The target is a PadR family transcriptional regulator from Nonomuraea.

Target sequence: MARGNQALSRFTDVALLVLISLAEGQKHGYRMIGDIEEFSGTSLEPGTLYGALMRLEEDGLIEAVQSVERHSPYRITETGRDALREQLGMLRRIEQAGVSRVV

Starting antibody Fv, numbered sequentially along each chain: VH: QVQLVESGGGVVQPGRSLRLSCAASGFTLSDYVTHWVRQTTGKGLEWVAIILRRSRNKYYADSVKGRLTISRDNSKNTLYLQMNSLRVEDTALYYCARQARGGGRWVGAMEIWGQGTMVTVSS VL: DIQMTQSPSTLSASVGDRVTITCRASQSIDDDLAWYQQKPGKAPNLLIYKTSILSSGVPSRFSGSGSGTEFTLTISSLQPDDFATYYCQQGVSEITFGQGTRVEIK

This is the structural model for those sequences.
Amino acid sequence: MARGNQALSRFTDVALLVLISLAEGQKHGYRMIGDIEEFSGTSLEPGTLYGALMRLEEDGLIEAVQSVERHSPYRITETGRDALREQLGMLRRIEQAGVSRVV
Amino acid sequence: QVQLVESGGGVVQPGRSLRLSCAASGFTLSDYVTHWVRQTTGKGLEWVAIILRRSRNKYYADSVKGRLTISRDNSKNTLYLQMNSLRVEDTALYYCARQARGGGRWVGAMEIWGQGTMVTVSS
Amino acid sequence: DIQMTQSPSTLSASVGDRVTITCRASQSIDDDLAWYQQKPGKAPNLLIYKTSILSSGVPSRFSGSGSGTEFTLTISSLQPDDFATYYCQQGVSEITFGQGTRVEIK
């Protein structure tokens, strides 16, 4: 296991990455995987993504857009945007504490 | 110079197989999302398949699922389309295309195209 | 599939004309629309992505606008090099293209 190379990547919450991607605009699964790879460098397996989508939808943070397609696009809900803002605020505080202490 | 060159097209009978190749030069193919797109007079442009860059996830149009397979050989910097159980309706000019990248986000547009390779399926 | 319908199918125009091509999506695609130009015997060439962002090297006489389900490509002053077929493309879901609009010499 490449523990040293991926230690910090294990702290990245898949739900957070999904919410960030959907905050930009609605999209379906492979576009989310592609977008997350672009902004975070994280390569998600489809099963991991769809597990996160199911939980986020169950919690009301995202919703499927009605479509004739096999895989409907998702969009972030207002509750999802609120959750995203809250999480980003927490990460900002964590980042600030870390930067001040690593000096 | 950035370039994509398709090859492997030809005239084949229904039910047969072909493998199309798309050689990339001037860039590393695995750094980009790539597609196959086909074109006919009747249907115009029709997306066929996509392969993601790092995850290598593959997705297909419903009309080709189970018959056509996209793949990438990073050591040869080449994209492939394996075409099995070919039908007359698969007759088309086949392009490979490189998706744009921009600013840490999915762009969703195809910025570099090859010139295409013709596949004709007829008795 | 999200269906993309272009109008008109064929457009006759003269050099110097202002040309507008419309693309309608069967459901909202936000701003995730691209425009391509294709000349006979050539591959498509990306003009515009994300509704209004010009691809590198595309002349400023091309512009795009719209959102949701209704989009336009405008050529402010048609040049001889602009006689071609134009396609829109959505990428919110499984990629689909419009049927094309052929711009011809009047």
């Amino acid at each position: 296991m490449a523990r040293g190379n991926q230690a910090l990547s294990r702290f990245t919450d898949v739900a957070l990455l999904v919410l960030i991607s959907l905050a930009e605009g609605q999209k379906h699964g492979y576009r989310m995987i592609g977008d997350i790879e672009e902004f975070s460098g994280t390569s998600l397996e489809p099963g991991t993504l769809y597990g996160a989508l199911m939980r986020l939808e169950e919690d009301g943070l995202i919703e499927a857009v009605q479509s004739v397609e096999r895989h409907s696009p998702y969009r972030i809900t207002e509750t999802g945007r609120d959750a995203l803002r809250e999480q980003l605020g927490m990460l900002r505080r964590i980042e600030q504490a870390g930067v001040s202490r690593v000096v | 110079q950035v370039q994509l060159v398709e090859s492997g097209g030809g005239v084949v009978q229904p039910g047969r197989s072909l493998r199309l190749s798309c050689a990339a030069s001037g860039f590393t193919l695995s750094d980009y999302v790539t597609h196959w797109v086909r074109q006919t007079t009747g249907k115009g442009l029709e997306w066929v398949a996509i392969i993601l860059r790092r995850s290598r996830n593959k997705y297909y149009a419903d009309s080709v699922k189970g018959r056509l397979t996209i793949s990438r050989d990073n050591s040869k910097n080449t994209l492939y389309l394996q075409m099995n159980s070919l039908r007359v309706e698969d007759t088309a000019l086949y392009y490979c295309a490189r998706q744009a990248r921009g600013g840490g986000r999915w762009v969703g547009a195809m910025e570099i195209w090859g010139q295409g390779t013709m596949v004709t399926v007829s008795s | 599939d999200i269906q993309m319908t272009q109008s008109p199918s064929t457009l006759s125009a003269s050099v110097g004309d202002r040309v507008t091509i419309t693309c309608r999506a069967s459901q909202s695609i936000d701003d995730d629309l691209a425009w391509y130009q294709q000349k006979p015997g050539k591959a498509p060439n990306l003009l515009i992505y994300k509704t209004s962002i010009l691809s590198s090297g595309v002349p400023s006489r091309f512009s795009g606008s719209g959102s949701g389900t209704e989009f336009t490509l405008t050529i402010s002053s048609l040049q001889p090099d602009d006689f071609a077929t134009y396609y829109c493309q959505q990428g919110v879901s499984e990629i689909t293209f419009g049927q094309g609009t052929r711009v011809e010499i009047k």

Everything said here about structure and binding comes from computation, not measurement.

With VH p.Ser55Tyr, p.Arg105Lys and p.Trp106Phe, plus VL p.Ser93Tyr, the binder's predicted hold on the target loosens sharply. In the starting design, VH Trp106 of CDR-H3 lies across the target's helical Tyr30, Arg31, Gly34 and Asp35. VH Arg105 pairs with target Glu24, while VH Ser55 and VL Ser93 hydrogen-bond to target Glu37 and Glu69. The variant has no reliable pose, so we cannot single out a cause.

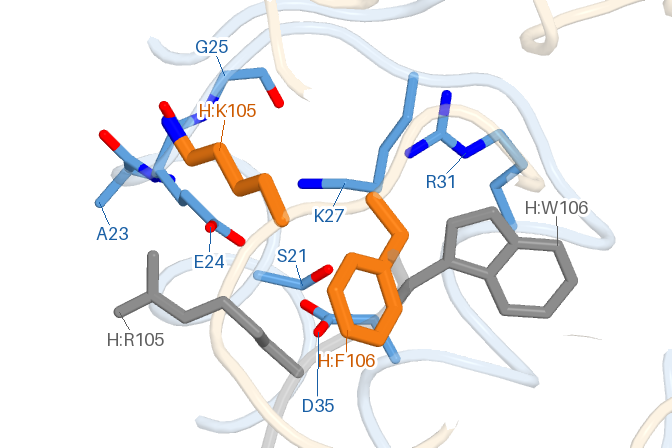
VH p.Trp106Phe and p.Arg105Lys, overlaid on the earlier pose near target Glu24, Arg31 and Asp35, with old side chains gray, new ones orange and target residues blue. Throughout, dashed lines are the polar contacts of just the one model drawn; the description keeps to bonds found in a majority of the models.

Next we assess VH p.Arg53Tyr and p.Trp106Tyr with VL p.Gln27Gly and p.Gly91Ala, and predicted binding is weaker than that of the running best, still the starting design. Tyrosine cannot reproduce the salt bridge from VH Arg53, in CDR-H2, to target Glu38. Glycine lacks the side chain with which VL Gln27, in CDR-L1, bonds to target Ser67. Either could matter, but the placement is uncertain.

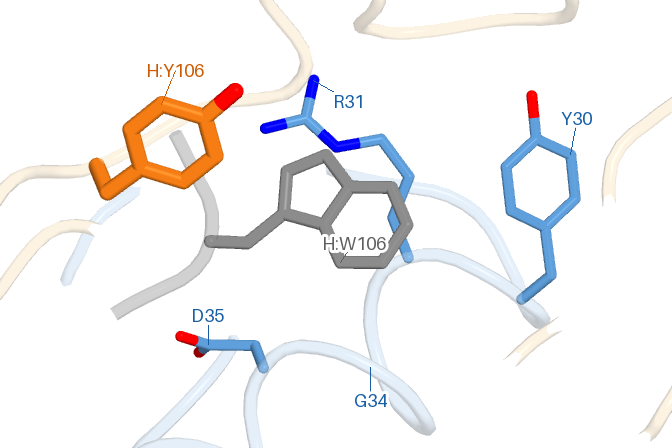
VH p.Trp106Tyr, overlaid on the earlier pose beside target Tyr30, Arg31, Gly34 and Asp35.

The model says VH p.Leu52Ile and p.Tyr59Asn, with VL p.Gln27Arg and p.Ser93Tyr, weaken the interface. Originally, VH Leu52 and Tyr59 of CDR-H2 rest against target Ile33 and Tyr30, and the two VL residues bond to the target loop carrying Ser67 and Glu69. Giving up an aromatic contact may hurt, though without a dependable pose that is conjecture.

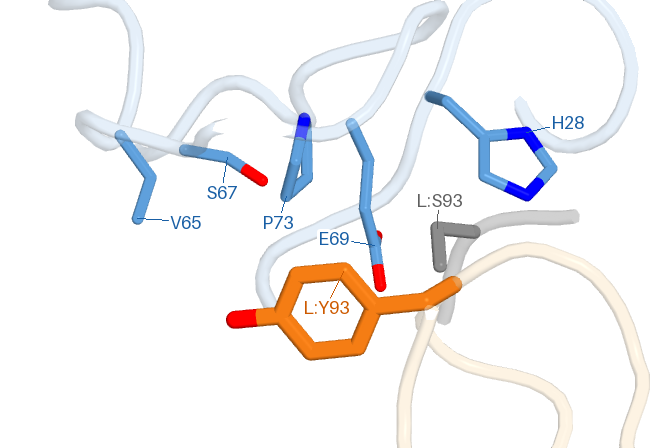
VL p.Ser93Tyr near target His28, Ser67 and Glu69.

Given VH p.Arg54Tyr, p.Asn57Val, p.Gly104Ser and p.Trp106Phe, predicted binding stays about level. VH Phe106 keeps most of tryptophan's footprint but loses target Tyr30. VH Val57 adds target Ile33, and VH Ser104 reaches target Phe39. Meanwhile, VH Tyr54 drops the hydrogen bonds to target Glu37 and Gly41, and VL loses those to target Ser67 and Glu69. Gains and losses seem to cancel, and we keep the starting design.

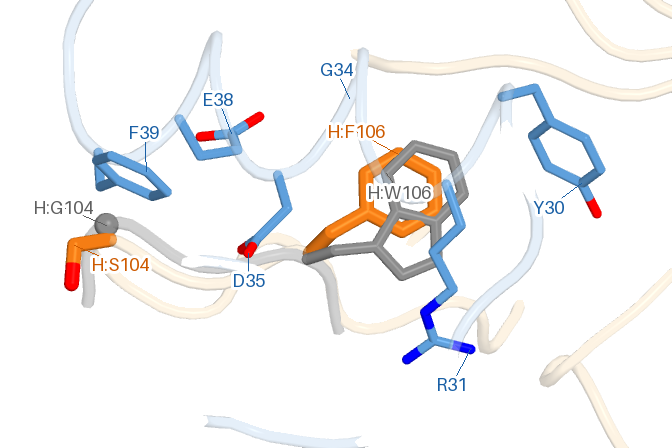
VH p.Trp106Phe and p.Gly104Ser among target Arg31, Gly34, Asp35 and Phe39.

With VH p.Trp106Gln and VL p.Asp30Ala, the modelled hold becomes much looser. Glutamine replaces a broad ring on the target helix with a flexible polar chain. Alanine removes the carboxylate with which VL Asp30, in CDR-L1, bonds to target Gln26. Both are plausible costs, but no trustworthy pose emerges.

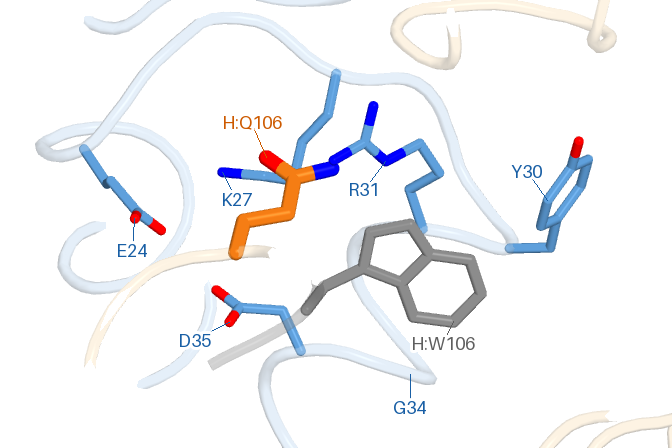
VH p.Trp106Gln, overlaid on the earlier pose near target Tyr30, Arg31, Gly34 and Asp35.

For the design carrying VH p.Arg54Leu and p.Arg56Lys, computed binding is stronger than that of the running best. In CDR-H2, VH Leu54 keeps arginine's backbone bond and packing with target Glu37, and lies against target Gly41 instead of hydrogen-bonding to it. A compact nonpolar chain may suit this end of the helix. VH position 56 makes no stable contact either way, though its share is untested. We carry both substitutions forward.

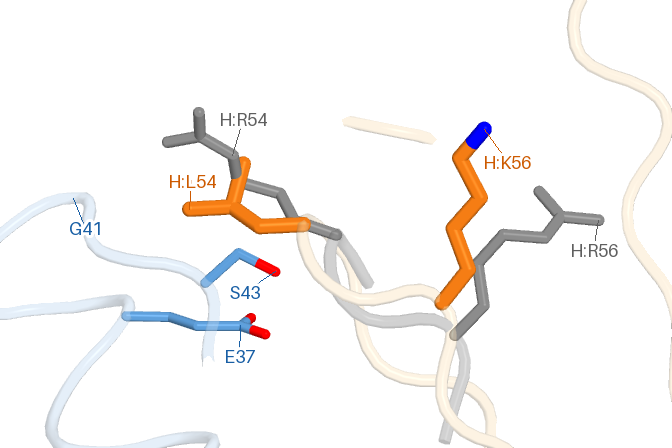
VH p.Arg54Leu and p.Arg56Lys near target Glu37, Gly41 and Ser43.

According to the model, VL p.Gly91Ser and p.Glu94Leu weaken the interface. In CDR-L3, VL Leu94 gains packing and a backbone bond with target Tyr30, which glutamate only grazed. However, the backbone bond at VL position 91 shifts from target Arg31 to Tyr30. VH Ile50 also loses target Tyr30, and VL Val92 loses target Gln26. In this setting, the disturbance may outweigh the gain.

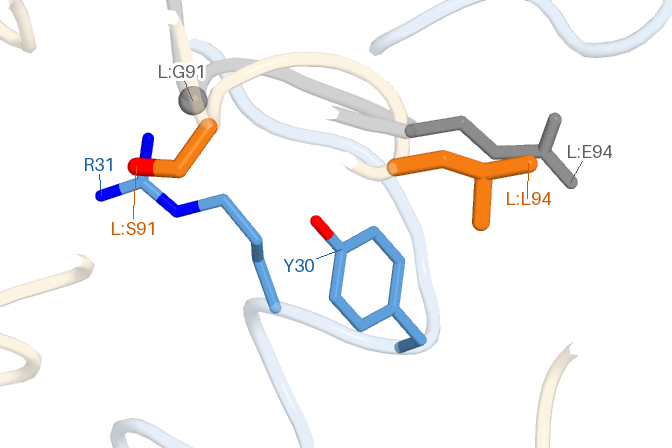
VL p.Gly91Ser and p.Glu94Leu beside target Tyr30 and Arg31.

Given VH p.Arg53Tyr and VL p.Asp32Ser, predicted binding drops steeply. Two salt bridges go directly: VH Tyr53 merely leans on target Glu38, and VL Ser32, in CDR-L1, no longer holds target Arg31. VH Arg105 also loses its bridge to target Glu24. Complementary charge appears important on this surface.

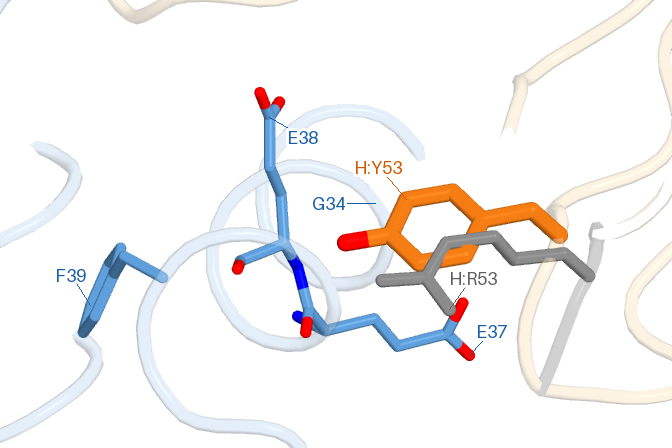
VH p.Arg53Tyr near target Glu37, Glu38 and Phe39.

With VH p.Arg53Tyr and VL p.Ser93Asn, the predicted hold loosens. VL Asn93, in CDR-L3, adds hydrogen bonds to target His28 and Tyr30, where serine just rested on His28. But VH Tyr53 only skims target Glu38, and VL Asp30 releases target Gln26. Every design with this tyrosine has fallen behind, suggesting that the missing positive charge matters.

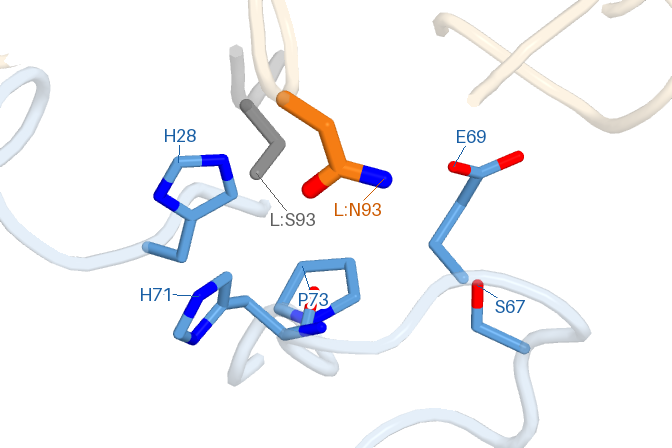
VL p.Ser93Asn near target His28, Ser67 and Glu69.

Now consider VH p.Trp106Lys with VL p.Val92Asp, whose expected binding is far weaker than that of the running best. VL Val92, in CDR-L3, sits against target Gln26 and Pro73, and VH Trp106 covers the helix. Charges at both packing sites would probably be costly to bury, although the model finds no convincing pose.

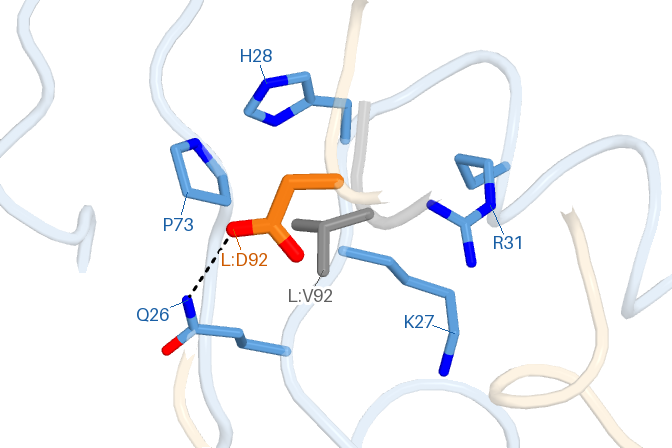
VL p.Val92Asp near target Gln26, His28 and Pro73.

The model says VH p.Leu52Phe, p.Trp106Phe and p.Gly108Leu, with VL p.Val92Phe, strengthen the interface. VH Phe52 extends from target Ile33 onto Tyr30 and Gly34. VH Phe106 gives up target Tyr30 and the backbone bond to Asp35, but reaches Glu38. VH Leu108, in CDR-H3, covers target Tyr30 and Arg31, where glycine made no lasting contact, and VL Phe92 adds target His28. Broader nonpolar coverage probably helps, though no substitution earns the credit alone. This becomes the running best.

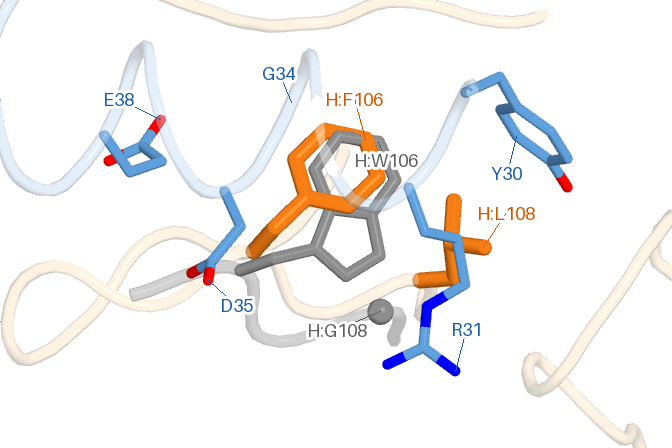
VH p.Trp106Phe and p.Gly108Leu beside target Tyr30, Arg31, Gly34, Asp35 and Glu38.

Given VH p.Phe52Val, p.Asn57Asp and p.Phe106Leu, plus VL p.Asp32Gly, computed binding falls a long way. These remove two rings from the target helix, put a charge where VH Asn57 bonds to target Leu44's backbone, and delete the partner of target Arg31. With the pose unresolved, we cannot apportion the damage.

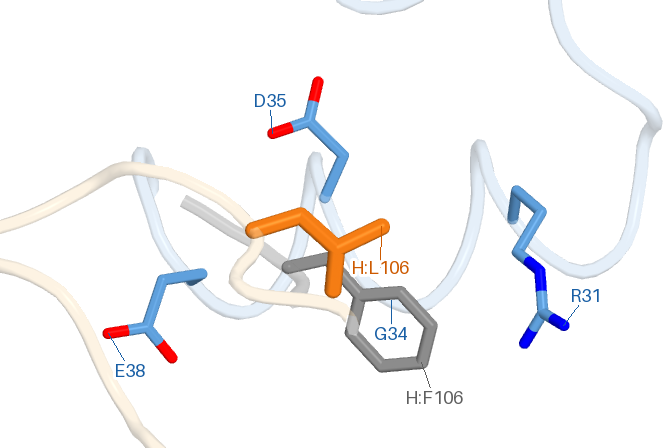
VH p.Phe106Leu near target Arg31, Gly34, Asp35 and Glu38.

With VH p.Arg53Lys and p.Arg101His, the predicted hold is essentially unchanged. VH Lys53 preserves the salt bridge to target Glu38, while VH His101, in CDR-H3, replaces arginine's bridge to that glutamate with a hydrogen bond. Charge at VH position 53 seems to count for more than exact shape. The running best stands.

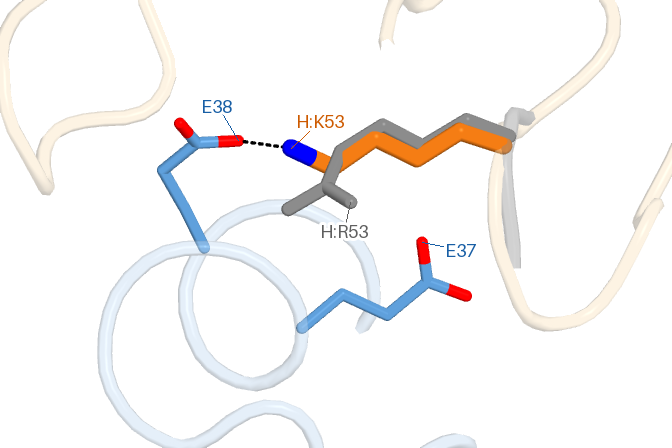
VH p.Arg53Lys beside target Glu37 and Glu38.

We turn to VH p.Tyr59Trp with VL p.Phe92Ile, where modelled binding is much weaker than that of the running best. VH Trp59 still meets target Tyr30, but VH Leu108 no longer does. VL Ile92 keeps target Gln26 and loses His28 and Pro73. The branched chain may cover this loop surface less well than a ring, and the larger tryptophan may also contribute.

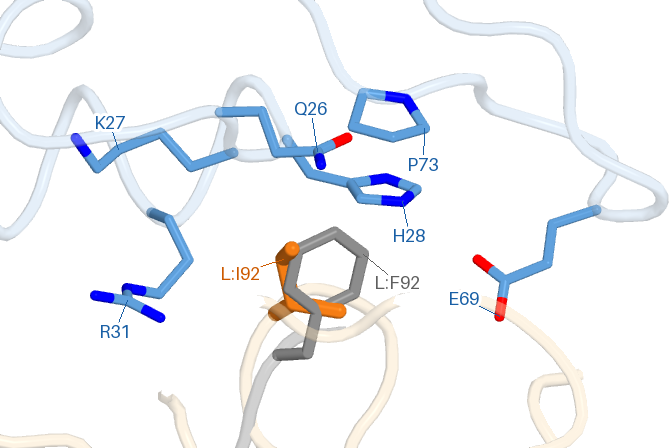
VL p.Phe92Ile near target Gln26, His28 and Pro73.

In the model, VH p.Phe52Gln, p.Asn57Trp and p.Gly104Tyr, with VL p.Gln27Ser, weaken the interface. VH Gln52 trades broad packing for a hydrogen bond to target Tyr30's backbone. VH Trp57 spreads over target Tyr30, Ile33 and Pro46 but forfeits the Leu44 bond. VH Tyr104 reaches target Phe39, while VL Ser27 loses glutamine's bond to target Glu69. The new rings apparently fail to repay these losses.

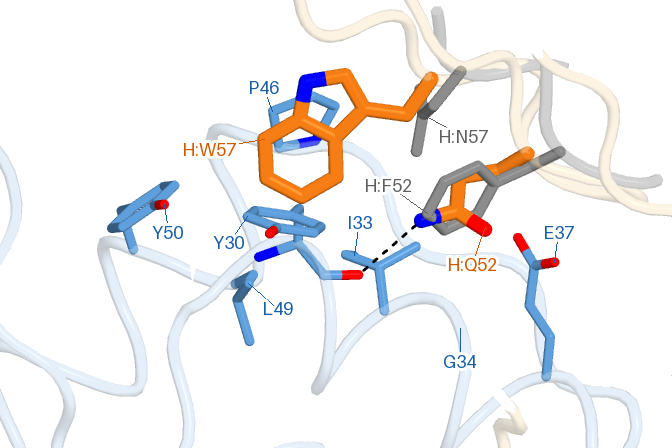
VH p.Asn57Trp and p.Phe52Gln near target Tyr30, Ile33, Gly34 and Pro46.

Given VH p.Arg105Gln and VL p.Asp30Glu, predicted binding drops. VL Glu30 keeps the bond to target Gln26 and adds packing, but neutral VH Gln105 hardly reaches target Glu24. The lost salt bridge is the likelier cause, even though VL Lys50 now pairs with that glutamate.

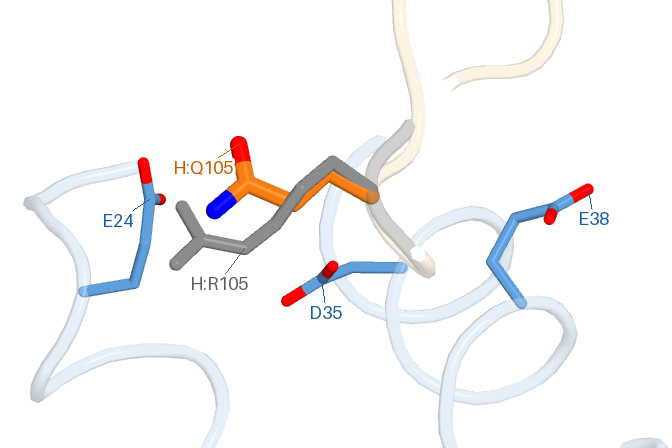
VH p.Arg105Gln near target Glu24, Asp35 and Glu38.

With VL p.Gly91Ser and p.Glu94Leu, tried again on the current running best, the predicted hold tightens. VL Leu94 again gains packing and a backbone bond with target Tyr30, but this time VL Ser91 keeps the backbone bond to target Arg31. VL Phe92 adds one to target His28, although VH Leu108 loses target Tyr30 and VH Asp62 loses its bridge to target Arg70. The surrounding residues adopted since the earlier attempt may explain the reversal. We keep both substitutions.

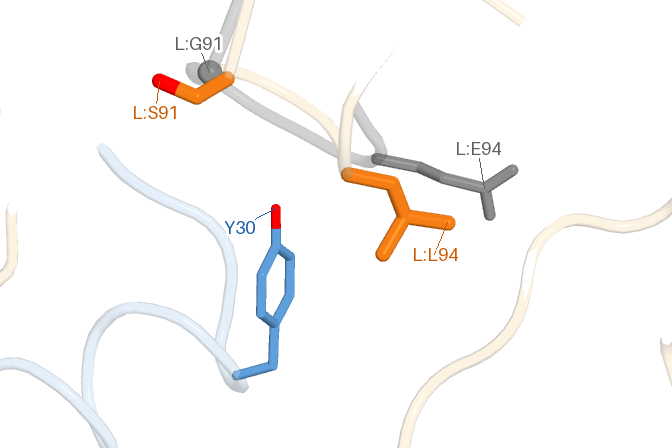
VL p.Gly91Ser and p.Glu94Leu beside target Tyr30.

That design is the overall best, with a confidently modelled interface and predicted binding far stronger than at the start. It carries VH p.Leu52Phe, p.Arg54Leu, p.Arg56Lys, p.Trp106Phe and p.Gly108Leu, and VL p.Gly91Ser, p.Val92Phe and p.Glu94Leu.

Its sequence: VH: QVQLVESGGGVVQPGRSLRLSCAASGFTLSDYVTHWVRQTTGKGLEWVAIIFRLSKNKYYADSVKGRLTISRDNSKNTLYLQMNSLRVEDTALYYCARQARGGGRFVLAMEIWGQGTMVTVSS VL: DIQMTQSPSTLSASVGDRVTITCRASQSIDDDLAWYQQKPGKAPNLLIYKTSILSSGVPSRFSGSGSGTEFTLTISSLQPDDFATYYCQQSFSLITFGQGTRVEIK

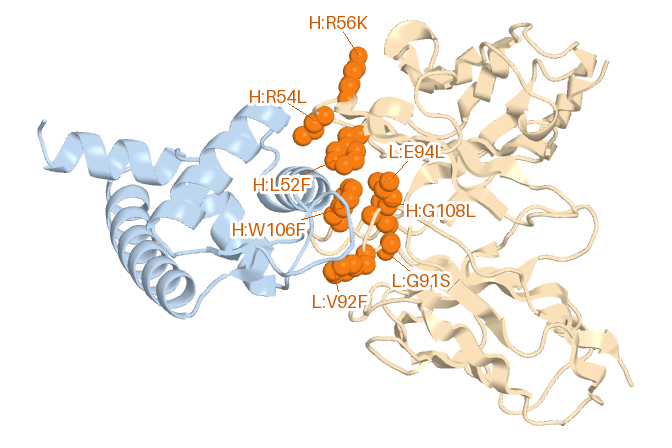
The whole final complex, with the target pale blue, the binder pale orange and side chains that differ from the start as orange spheres.

So what does this target want? The predictions favor nonpolar cover for its helix from Tyr30 to Glu38: rings at VH positions 52 and 106, tyrosine at VH 59, and leucines at VH 54 and 108. Leucine at VL 94 with serine at VL 91 is favored only in the right surroundings. The target's Gln26, His28 and Pro73 appear to suit phenylalanine at VL 92.

Around that core, the predictions favor positive side chains at VH 53 and 105 for target Glu38 and Glu24, and aspartate at VL 32 for target Arg31. The best design also retains hydrogen bonds from VH Asn57, VL Asp30 and VL Gln27 to target Leu44, Gln26 and Glu69.

Because these substitutions came in groups, the warnings for individual positions are inferences. The predictions argue against neutralizing those salt bridges, removing the ring at VH 106, or replacing the phenylalanines at VH 52 and VL 92 with smaller or polar side chains.